Shaping an antibody against the protein component of ribonuclease P

An arginine on one of the target's helices sits at the heart of this site, where the starting antibody meets it with aromatic rings from both chains and an acidic side chain. The target is the ribonuclease P protein component from Cytophagales, and the binder is an antibody Fv with a heavy chain (HC) and a light chain (LC). Nothing here comes from an assay: the structures and all effects on binding are a model's predictions.

Target: MEGTNHTYRKYSFPKRERLSSKKLIDALFTKGASFYFYPFSVRFLLADENTTCHQFMVSVSKRNFKRAVDRNRIKRLIRESYRLHKHLLDEHLPQGKFLLIAYIYTGKEIHPYDFIESKLVDSFRRLKSKMDQ

Starting design: VH: DVQLQESGPSLVKPSQTLSLTCSVTGDSDSDDRRSWIRKFPGNRLEYMGYVSYNGRTRYNPSLKSRISITRDTSKNQYYLDLNSVTTEDTATYYCANDFLDYWGQGTLVTVSA VL: DIVLTQSPATLSVTPGNSVSLSCRASQSIVTSLHWYQQKSHESPRLLIKYAKFRHSGIPSRFRGRGRGTRFRLSINSVETEDFGMYFCQQDTRYLETFGGGTKLEIK

Modelled complex:
Amino acid sequence: MEGTNHTYRKYSFPKRERLSSKKLIDALFTKGASFYFYPFSVRFLLADENTTCHQFMVSVSKRNFKRAVDRNRIKRLIRESYRLHKHLLDEHLPQGKFLLIAYIYTGKEIHPYDFIESKLVDSFRRLKSKMDQ
Amino acid sequence: DVQLQESGPSLVKPSQTLSLTCSVTGDSDSDDRRSWIRKFPGNRLEYMGYVSYNGRTRYNPSLKSRISITRDTSKNQYYLDLNSVTTEDTATYYCANDFLDYWGQGTLVTVSA
Amino acid sequence: DIVLTQSPATLSVTPGNSVSLSCRASQSIVTSLHWYQQKSHESPRLLIKYAKFRHSGIPSRFRGRGRGTRFRLSINSVETEDFGMYFCQQDTRYLETFGGGTKLEIK
Repeated sequence: MEGTNHTYRKYSFPKRERLSSKKLIDALFTKGASFYFYPFSVRFLLADENTTCHQFMVSVSKRNFKRAVDRNRIKRLIRESYRLHKHLLDEHLPQGKFLLIAYIYTGKEIHPYDFIESKLVDSFRRLKSKMDQ
Repeated sequence: DVQLQESGPSLVKPSQTLSLTCSVTGDSDSDDRRSWIRKFPGNRLEYMGYVSYNGRTRYNPSLKSRISITRDTSKNQYYLDLNSVTTEDTATYYCANDFLDYWGQGTLVTVSA
Repeated sequence: DIVLTQSPATLSVTPGNSVSLSCRASQSIVTSLHWYQQKSHESPRLLIKYAKFRHSGIPSRFRGRGRGTRFRLSINSVETEDFGMYFCQQDTRYLETFGGGTKLEIK
């Protein structure tokens, strides 16, 4: 989301915004704060000063959803909602500060996109409250 | 579902402290902030401030040192103290949750000699 | 502080017609704008969050739009239960503030 003409890029979800570093994931799950917000369990950690964007990951348990097609569908719904609404996170952070974020799906069924979208947006309000502490 | 209920005196004399209690039920402790809002005659709403689960507060600067919001987690209650009131503090006082999507019924407090 | 200016102050409408209410912010709040309804002797009721997302249980005739500094709440085919006060509210990292309200009344 950089440069002068960015409506299209503002809503992209490029590889650099995907949390995939084992070291950073380990830090998120050992040092990060967490909260529950059905259908999500959320982990977050303020990223170090060298970070230039939020890094986001989604996890769906093989125990809860045996079929890969189902897990991938859930991940796609959550990523699409994140892609469209991640800009709301910037309104709650000091300028130049970014998060490592993990959303773990805890629902027992695949909810419709509208439900997931509404819950994800609401969870950002909860995340704001947790960060102000 | 969260339910909030304000309680306290309906009449306070000028220069005294207005003290209100908000009792919360149905809350699973997923909410971090407990807010106070007031509505003046003439329908103007003013956000007064909040207290978080860990006791941190944030107050409307216009209320500065007059306001104190505290909580008792064991009773699931939180409190508003507004010092040195004047007739301009006459308003309906609401408590509300973190998202301001659940509000108490409101309590009218009149400040009058 | 972020000042929210609502217009018009009063809006008279015949049931069945549609209306649009305006809220303007003194500086950009991106989409951190929420709409409330308050009827006489009731507490405020959240209608729309983050400019466009209807809160649970809110009828589809209520629609929000806007970004930055200019926001609107539309009510299609106003029903008699819709009359009352409407407030916008912002919750950026600045102090939360409310608009002055729009009274929706029967024509």

Numbering runs sequentially along each chain, not by an antibody scheme. Binder residues carry HC or LC, and all others belong to the target. That central arginine is Arg125, which starts out against HC Phe99 and LC Tyr50, in a salt bridge with LC Asp91. Each round is compared with the best design so far.

In the first round, LC S32I is predicted to improve binding greatly. In CDR-L1, LC Ser32 makes a hydrogen bond to Glu91, whereas isoleucine rests against Leu88, Glu91 and His92. Covering this partly greasy helix surface is probably worth more than an exposed hydrogen bond, for which water competes. LC Arg93 also gains contact with Glu91 and Gln95. The swap is carried forward.

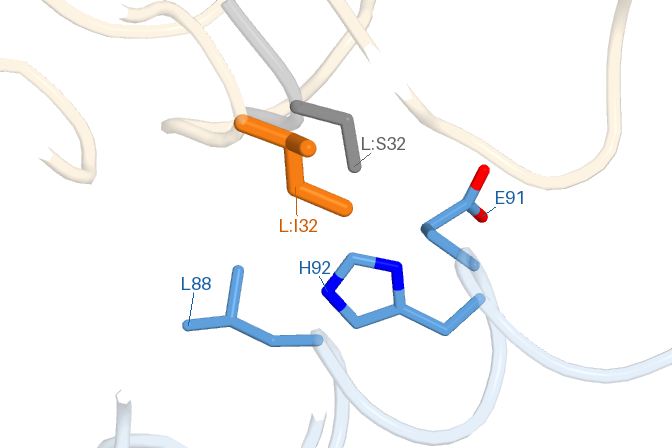
LC S32I beside Leu88, Glu91 and His92, with the old side chain gray, the new one orange and target residues blue. Only one of the repeated predictions is pictured each time, with dashes for its possible hydrogen bonds; the description keeps to bonds found in a majority of the models.

HC F99V leaves the predicted hold on the target about as it was. In CDR-H3, HC Phe99 lies against Phe37, Arg125 and Arg126. Valine reaches only Arg125 but retains the backbone hydrogen bond to it. A salt bridge to Arg126 passes from HC Asp29 to HC Asp98, among other shifts. The ring seems dispensable, but removing it brings no clear gain, so phenylalanine stays.

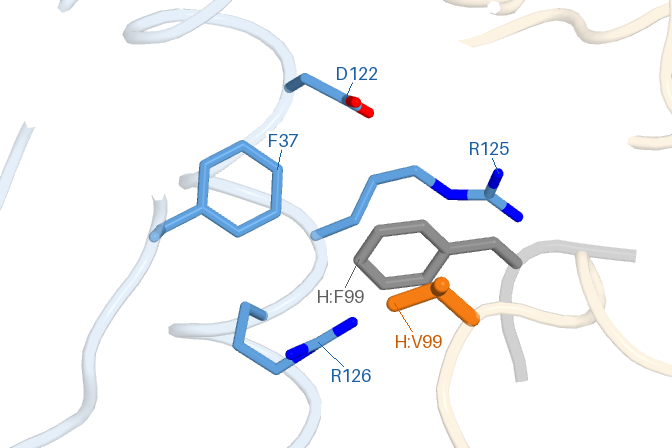
HC F99V with Phe37, Asp122, Arg125 and Arg126.

Consider LC Y50R with LC T92N, which tends to worsen predicted binding sharply. In CDR-L2, LC Tyr50 nestles among Leu88, His92, Val121 and Arg125 and hydrogen-bonds to His92. In CDR-L3, LC Thr92 bonds to Lys128 through its backbone. The model cannot place the variant reliably, so its contacts are unknown. An arginine beside Arg125 may be unwelcome, but either swap could be responsible, and both are dropped.

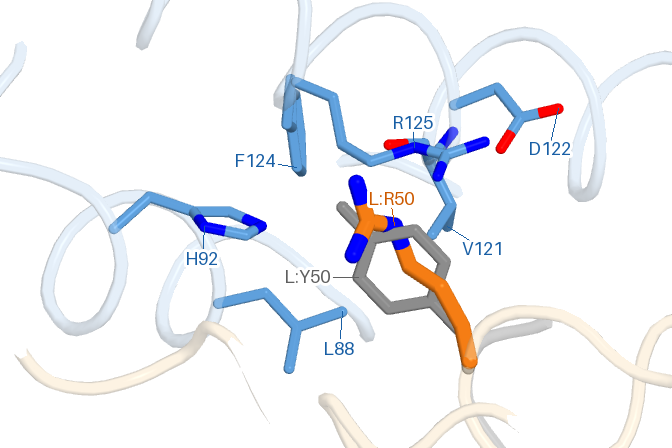
LC Y50R, laid onto the earlier design's pose, with Leu88, His92, Val121 and Arg125.

Together, HC D29W, HC N54Y, HC F99W and LC T92E greatly weaken predicted binding. Beforehand, HC Asp29 pairs with Arg126, HC Asn54 grazes Asp132 and Gln133, and HC Phe99 and LC Thr92 meet Arg125 and Lys128. No dependable pose emerges afterward. The lost charge pair or crowding by larger rings might explain this, and the set is discarded.

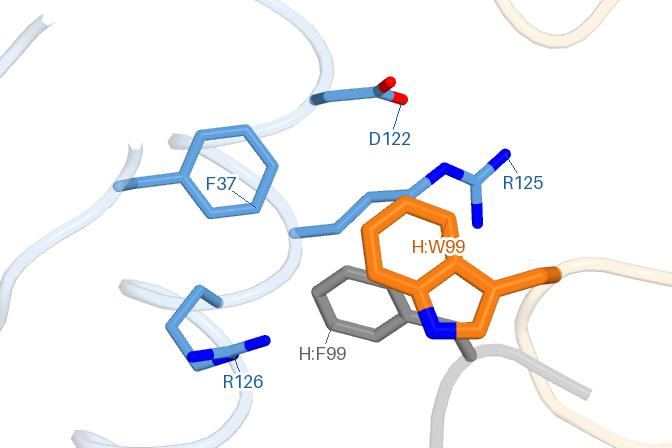
HC F99W with Phe37, Asp122, Arg125 and Arg126.

HC D31Y, HC Y50I, LC Y50P and LC T92R leave the modelled hold far looser. They remove the salt bridge from HC Asp31 to Lys130, the hydrogen bond from HC Tyr50 to Asp132, and the LC Tyr50 ring. Proline may also distort its loop, and the new arginine could repel Lys128. With the variant's placement uncertain, these remain guesses. None is kept.

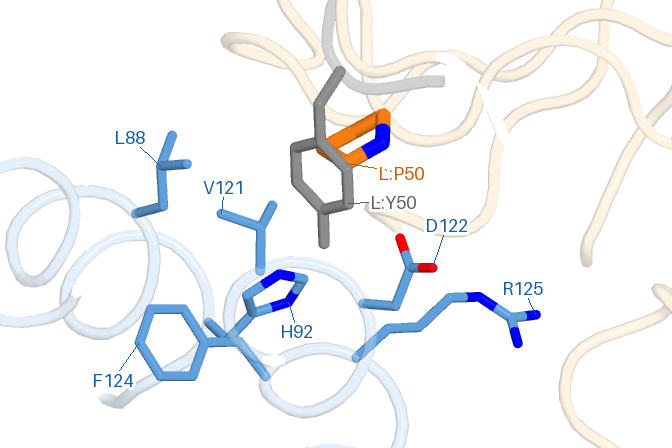
LC Y50P with Leu88, His92, Val121 and Arg125.

Next comes LC K49W, which tends to worsen predicted binding. LC Lys49, a framework residue, forms a salt bridge with Asp122. Tryptophan touches both Ser118 and Asp122 but offers no charge. Since this swap is made alone, it suggests that pairing with the carboxylate matters more here than covering extra surface. Lysine stays.

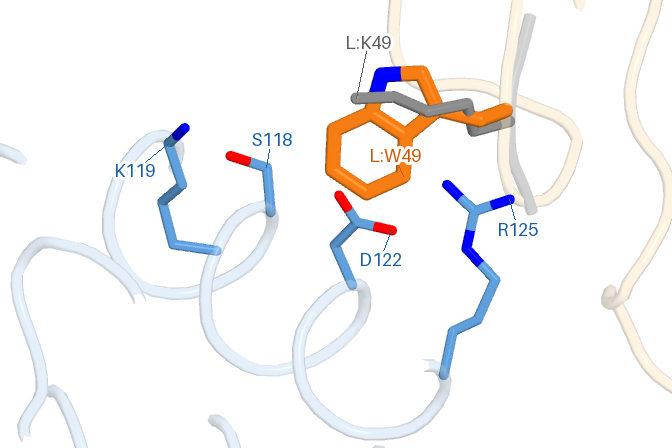
LC K49W with Ser118, Lys119, Asp122 and Arg125.

HC F99M, LC Y50F, LC R93Q and LC E96K are predicted to weaken binding severely. The HC Phe99 ring goes, as does the hydroxyl that LC Tyr50 offers His92. In CDR-L3, LC Arg93 had paired with Glu91 and bonded to the backbone of Asp90 and Leu93, while LC Glu96 had paired with Lys128. Reversing that last charge plausibly causes repulsion, but the model finds no trustworthy arrangement to examine. The set is dropped.

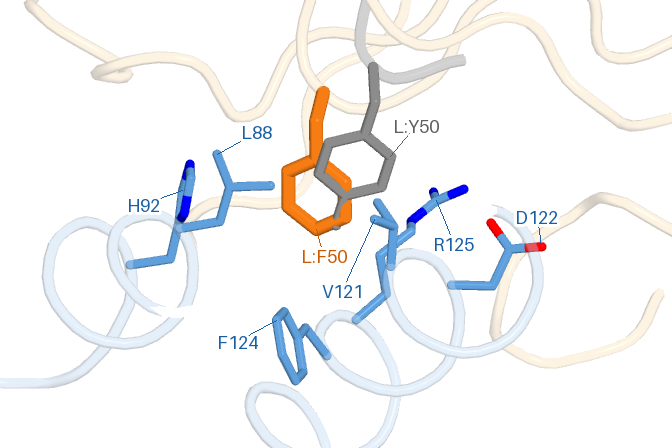
LC Y50F with Leu88, His92, Val121 and Arg125.

HC D31S leaves the computed hold essentially unchanged. In CDR-H1, the salt bridge from HC Asp31 to Lys130 becomes a hydrogen bond from serine. A neutral polar partner apparently serves this lysine about as well as a charged one. The best design so far keeps its aspartate.

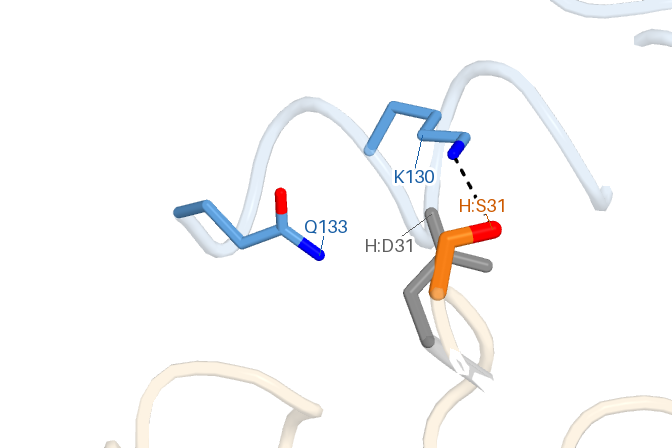
HC D31S with Lys130 and Gln133.

Take LC K49R, LC Y50K, LC D91H and LC R93Y, which together tend to worsen predicted binding drastically. They alter the partner of Asp122, the ring beside Arg125, the CDR-L3 residue making backbone hydrogen bonds with His92 and Lys128, and the partner of Glu91. The resulting pose is too uncertain to read. Adding a lysine and removing an acid near Arg125 and Lys128 may be a poor match. All are discarded.

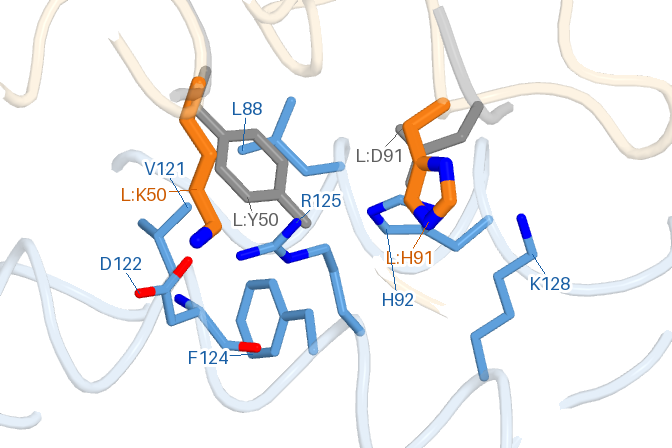
LC Y50K and LC D91H, laid onto the earlier design's pose, with His92, Val121, Arg125 and Lys128.

HC N54K with LC V30S improves predicted binding. In CDR-H2, lysine only brushes Gln133, much like the asparagine before it. In CDR-L1, LC Val30 had leaned on His87, Leu88 and Glu91, whereas serine hydrogen-bonds to His87. A small polar group may suit this edge of the site, although LC Arg93 loses its salt bridge to Glu91 and neither swap is tested alone. Both are carried forward.

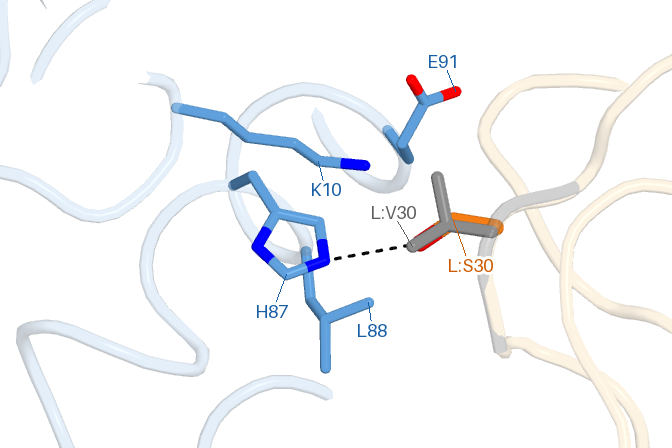
LC V30S with Lys10, His87, Leu88 and Glu91.

HC S28Y, HC R33H, LC A51V and LC E96Y leave the predicted hold tighter. In CDR-H1, HC Arg33 had paired with Asp132 while sitting close to the like charge of Lys128. Histidine avoids that pairing of positives and hydrogen-bonds to both the side chain and backbone of Asp132. LC Tyr96 replaces a salt bridge to Lys128 with a hydrogen bond and close packing. The other positions make no lasting target contact, before or after. Better surroundings for Lys128 may explain the gain, but credit belongs to the whole set, which is kept.

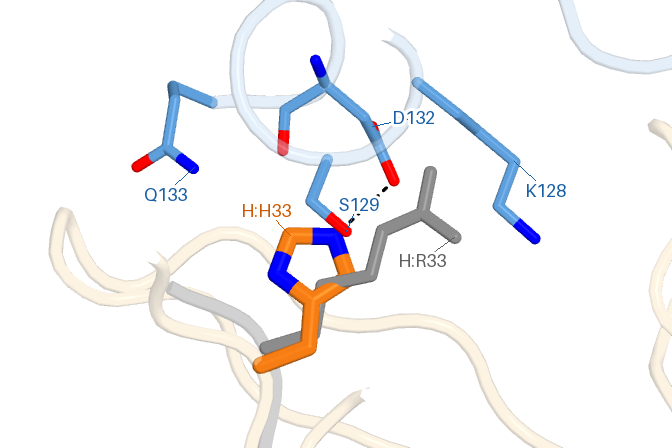
HC R33H with Lys128, Ser129, Asp132 and Gln133.

Now consider HC D32N, HC Y50L, LC K49R and LC Y50R, which tend to worsen predicted binding considerably. There are new bonds: HC Asn32 reaches Arg126, and both LC arginines bond to Ser118 and pair with Asp122. However, LC Arg50 gives up the tyrosine's contacts with Leu88, His92 and Arg125, and both HC Leu50 and HC His33 lose touch with Asp132. The added polar bonds apparently cannot repay those losses, and the set is dropped.

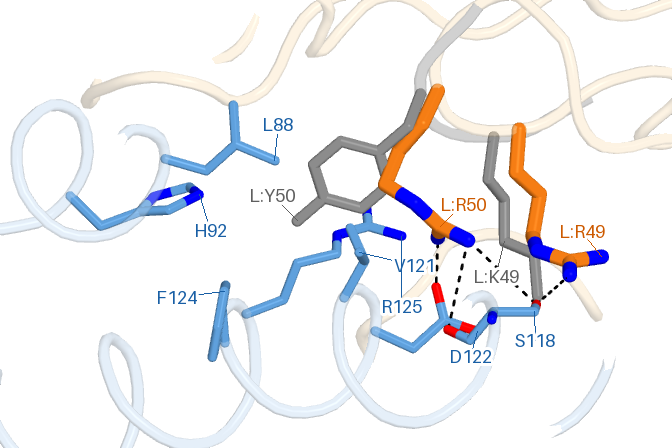
LC Y50R and LC K49R with Leu88, His92, Ser118, Asp122 and Arg125.

HC K54R has no appreciable effect on predicted binding. HC Lys54 by now rests against Gln133, and arginine does the same. The target's flexible end seems indifferent to which long, basic side chain it meets. Lysine stays.

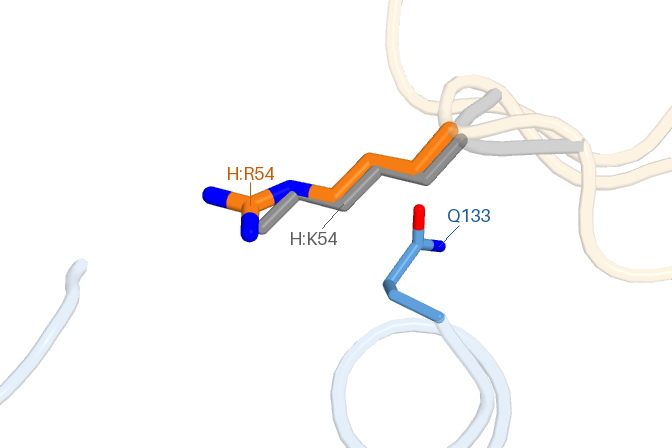
HC K54R with Gln133.

HC S52R, HC D98M, LC Y50G and LC Y96N leave the modelled hold looser. HC Ser52 had touched Gln133, and arginine adds a salt bridge to Asp132, but HC Arg56 loses its own, so the partner is merely exchanged. HC Met98 touches Ser129 without the aspartate's hydrogen bond. LC Gly50 and LC Asn96 lose the tyrosines' contacts around Arg125 and Lys128, which probably contributes. None is kept.

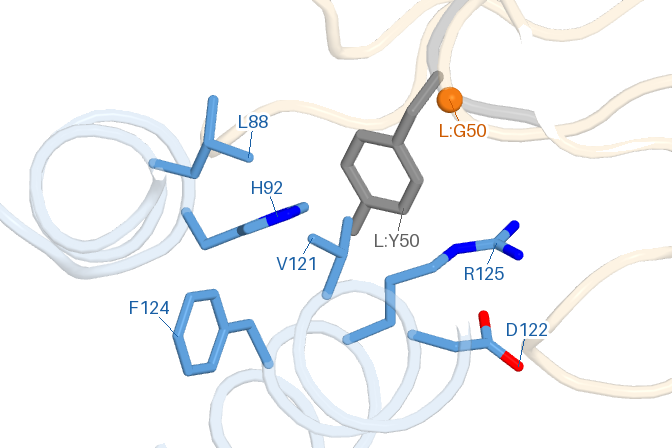
LC Y50G with Leu88, His92, Val121 and Arg125.

The best design overall is the one from round eleven, predicted to bind far better than the start, with a confidently modelled interface. It carries HC S28Y, R33H and N54K, and LC V30S, S32I, A51V and E96Y.

Final design: VH: DVQLQESGPSLVKPSQTLSLTCSVTGDYDSDDHRSWIRKFPGNRLEYMGYVSYKGRTRYNPSLKSRISITRDTSKNQYYLDLNSVTTEDTATYYCANDFLDYWGQGTLVTVSA VL: DIVLTQSPATLSVTPGNSVSLSCRASQSISTILHWYQQKSHESPRLLIKYVKFRHSGIPSRFRGRGRGTRFRLSINSVETEDFGMYFCQQDTRYLYTFGGGTKLEIK

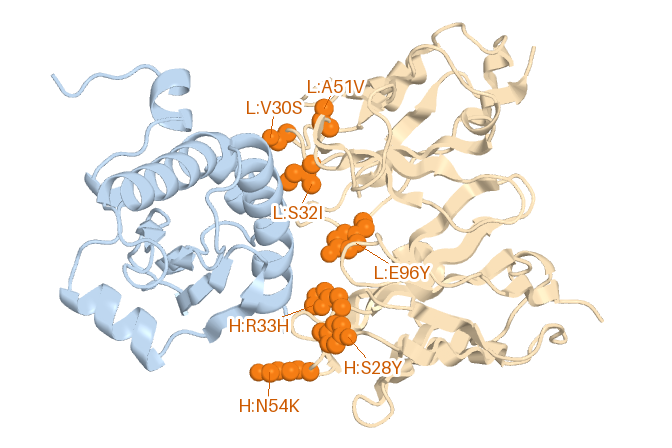
The whole final complex, with the target pale blue, the binder pale orange and side chains that differ from the start as orange spheres.

For this target, the predictions favor a hydrophobic side chain at LC position 32 against Leu88, Glu91 and His92, and a positive charge at LC position 49 for Asp122. Each rests on a single swap. They also favor keeping LC Tyr50 between Leu88, His92, Val121 and Arg125. Every variant replacing it fares worse, though always alongside other swaps.

With the same caution, the predictions favor LC Asp91 and LC Tyr96 around Lys128, LC Arg93 by Glu91, a small polar residue at LC position 30 for His87, and hydrogen-bond donors for Asp132 such as HC His33 and HC Tyr50. HC positions 31, 54 and 99 tolerate serine, arginine and valine, respectively. Avoid adding positive charge beside Arg125 and Lys128, replacing the partner of Asp122 with neutral bulk, or giving up well-seated tyrosines for extra salt bridges.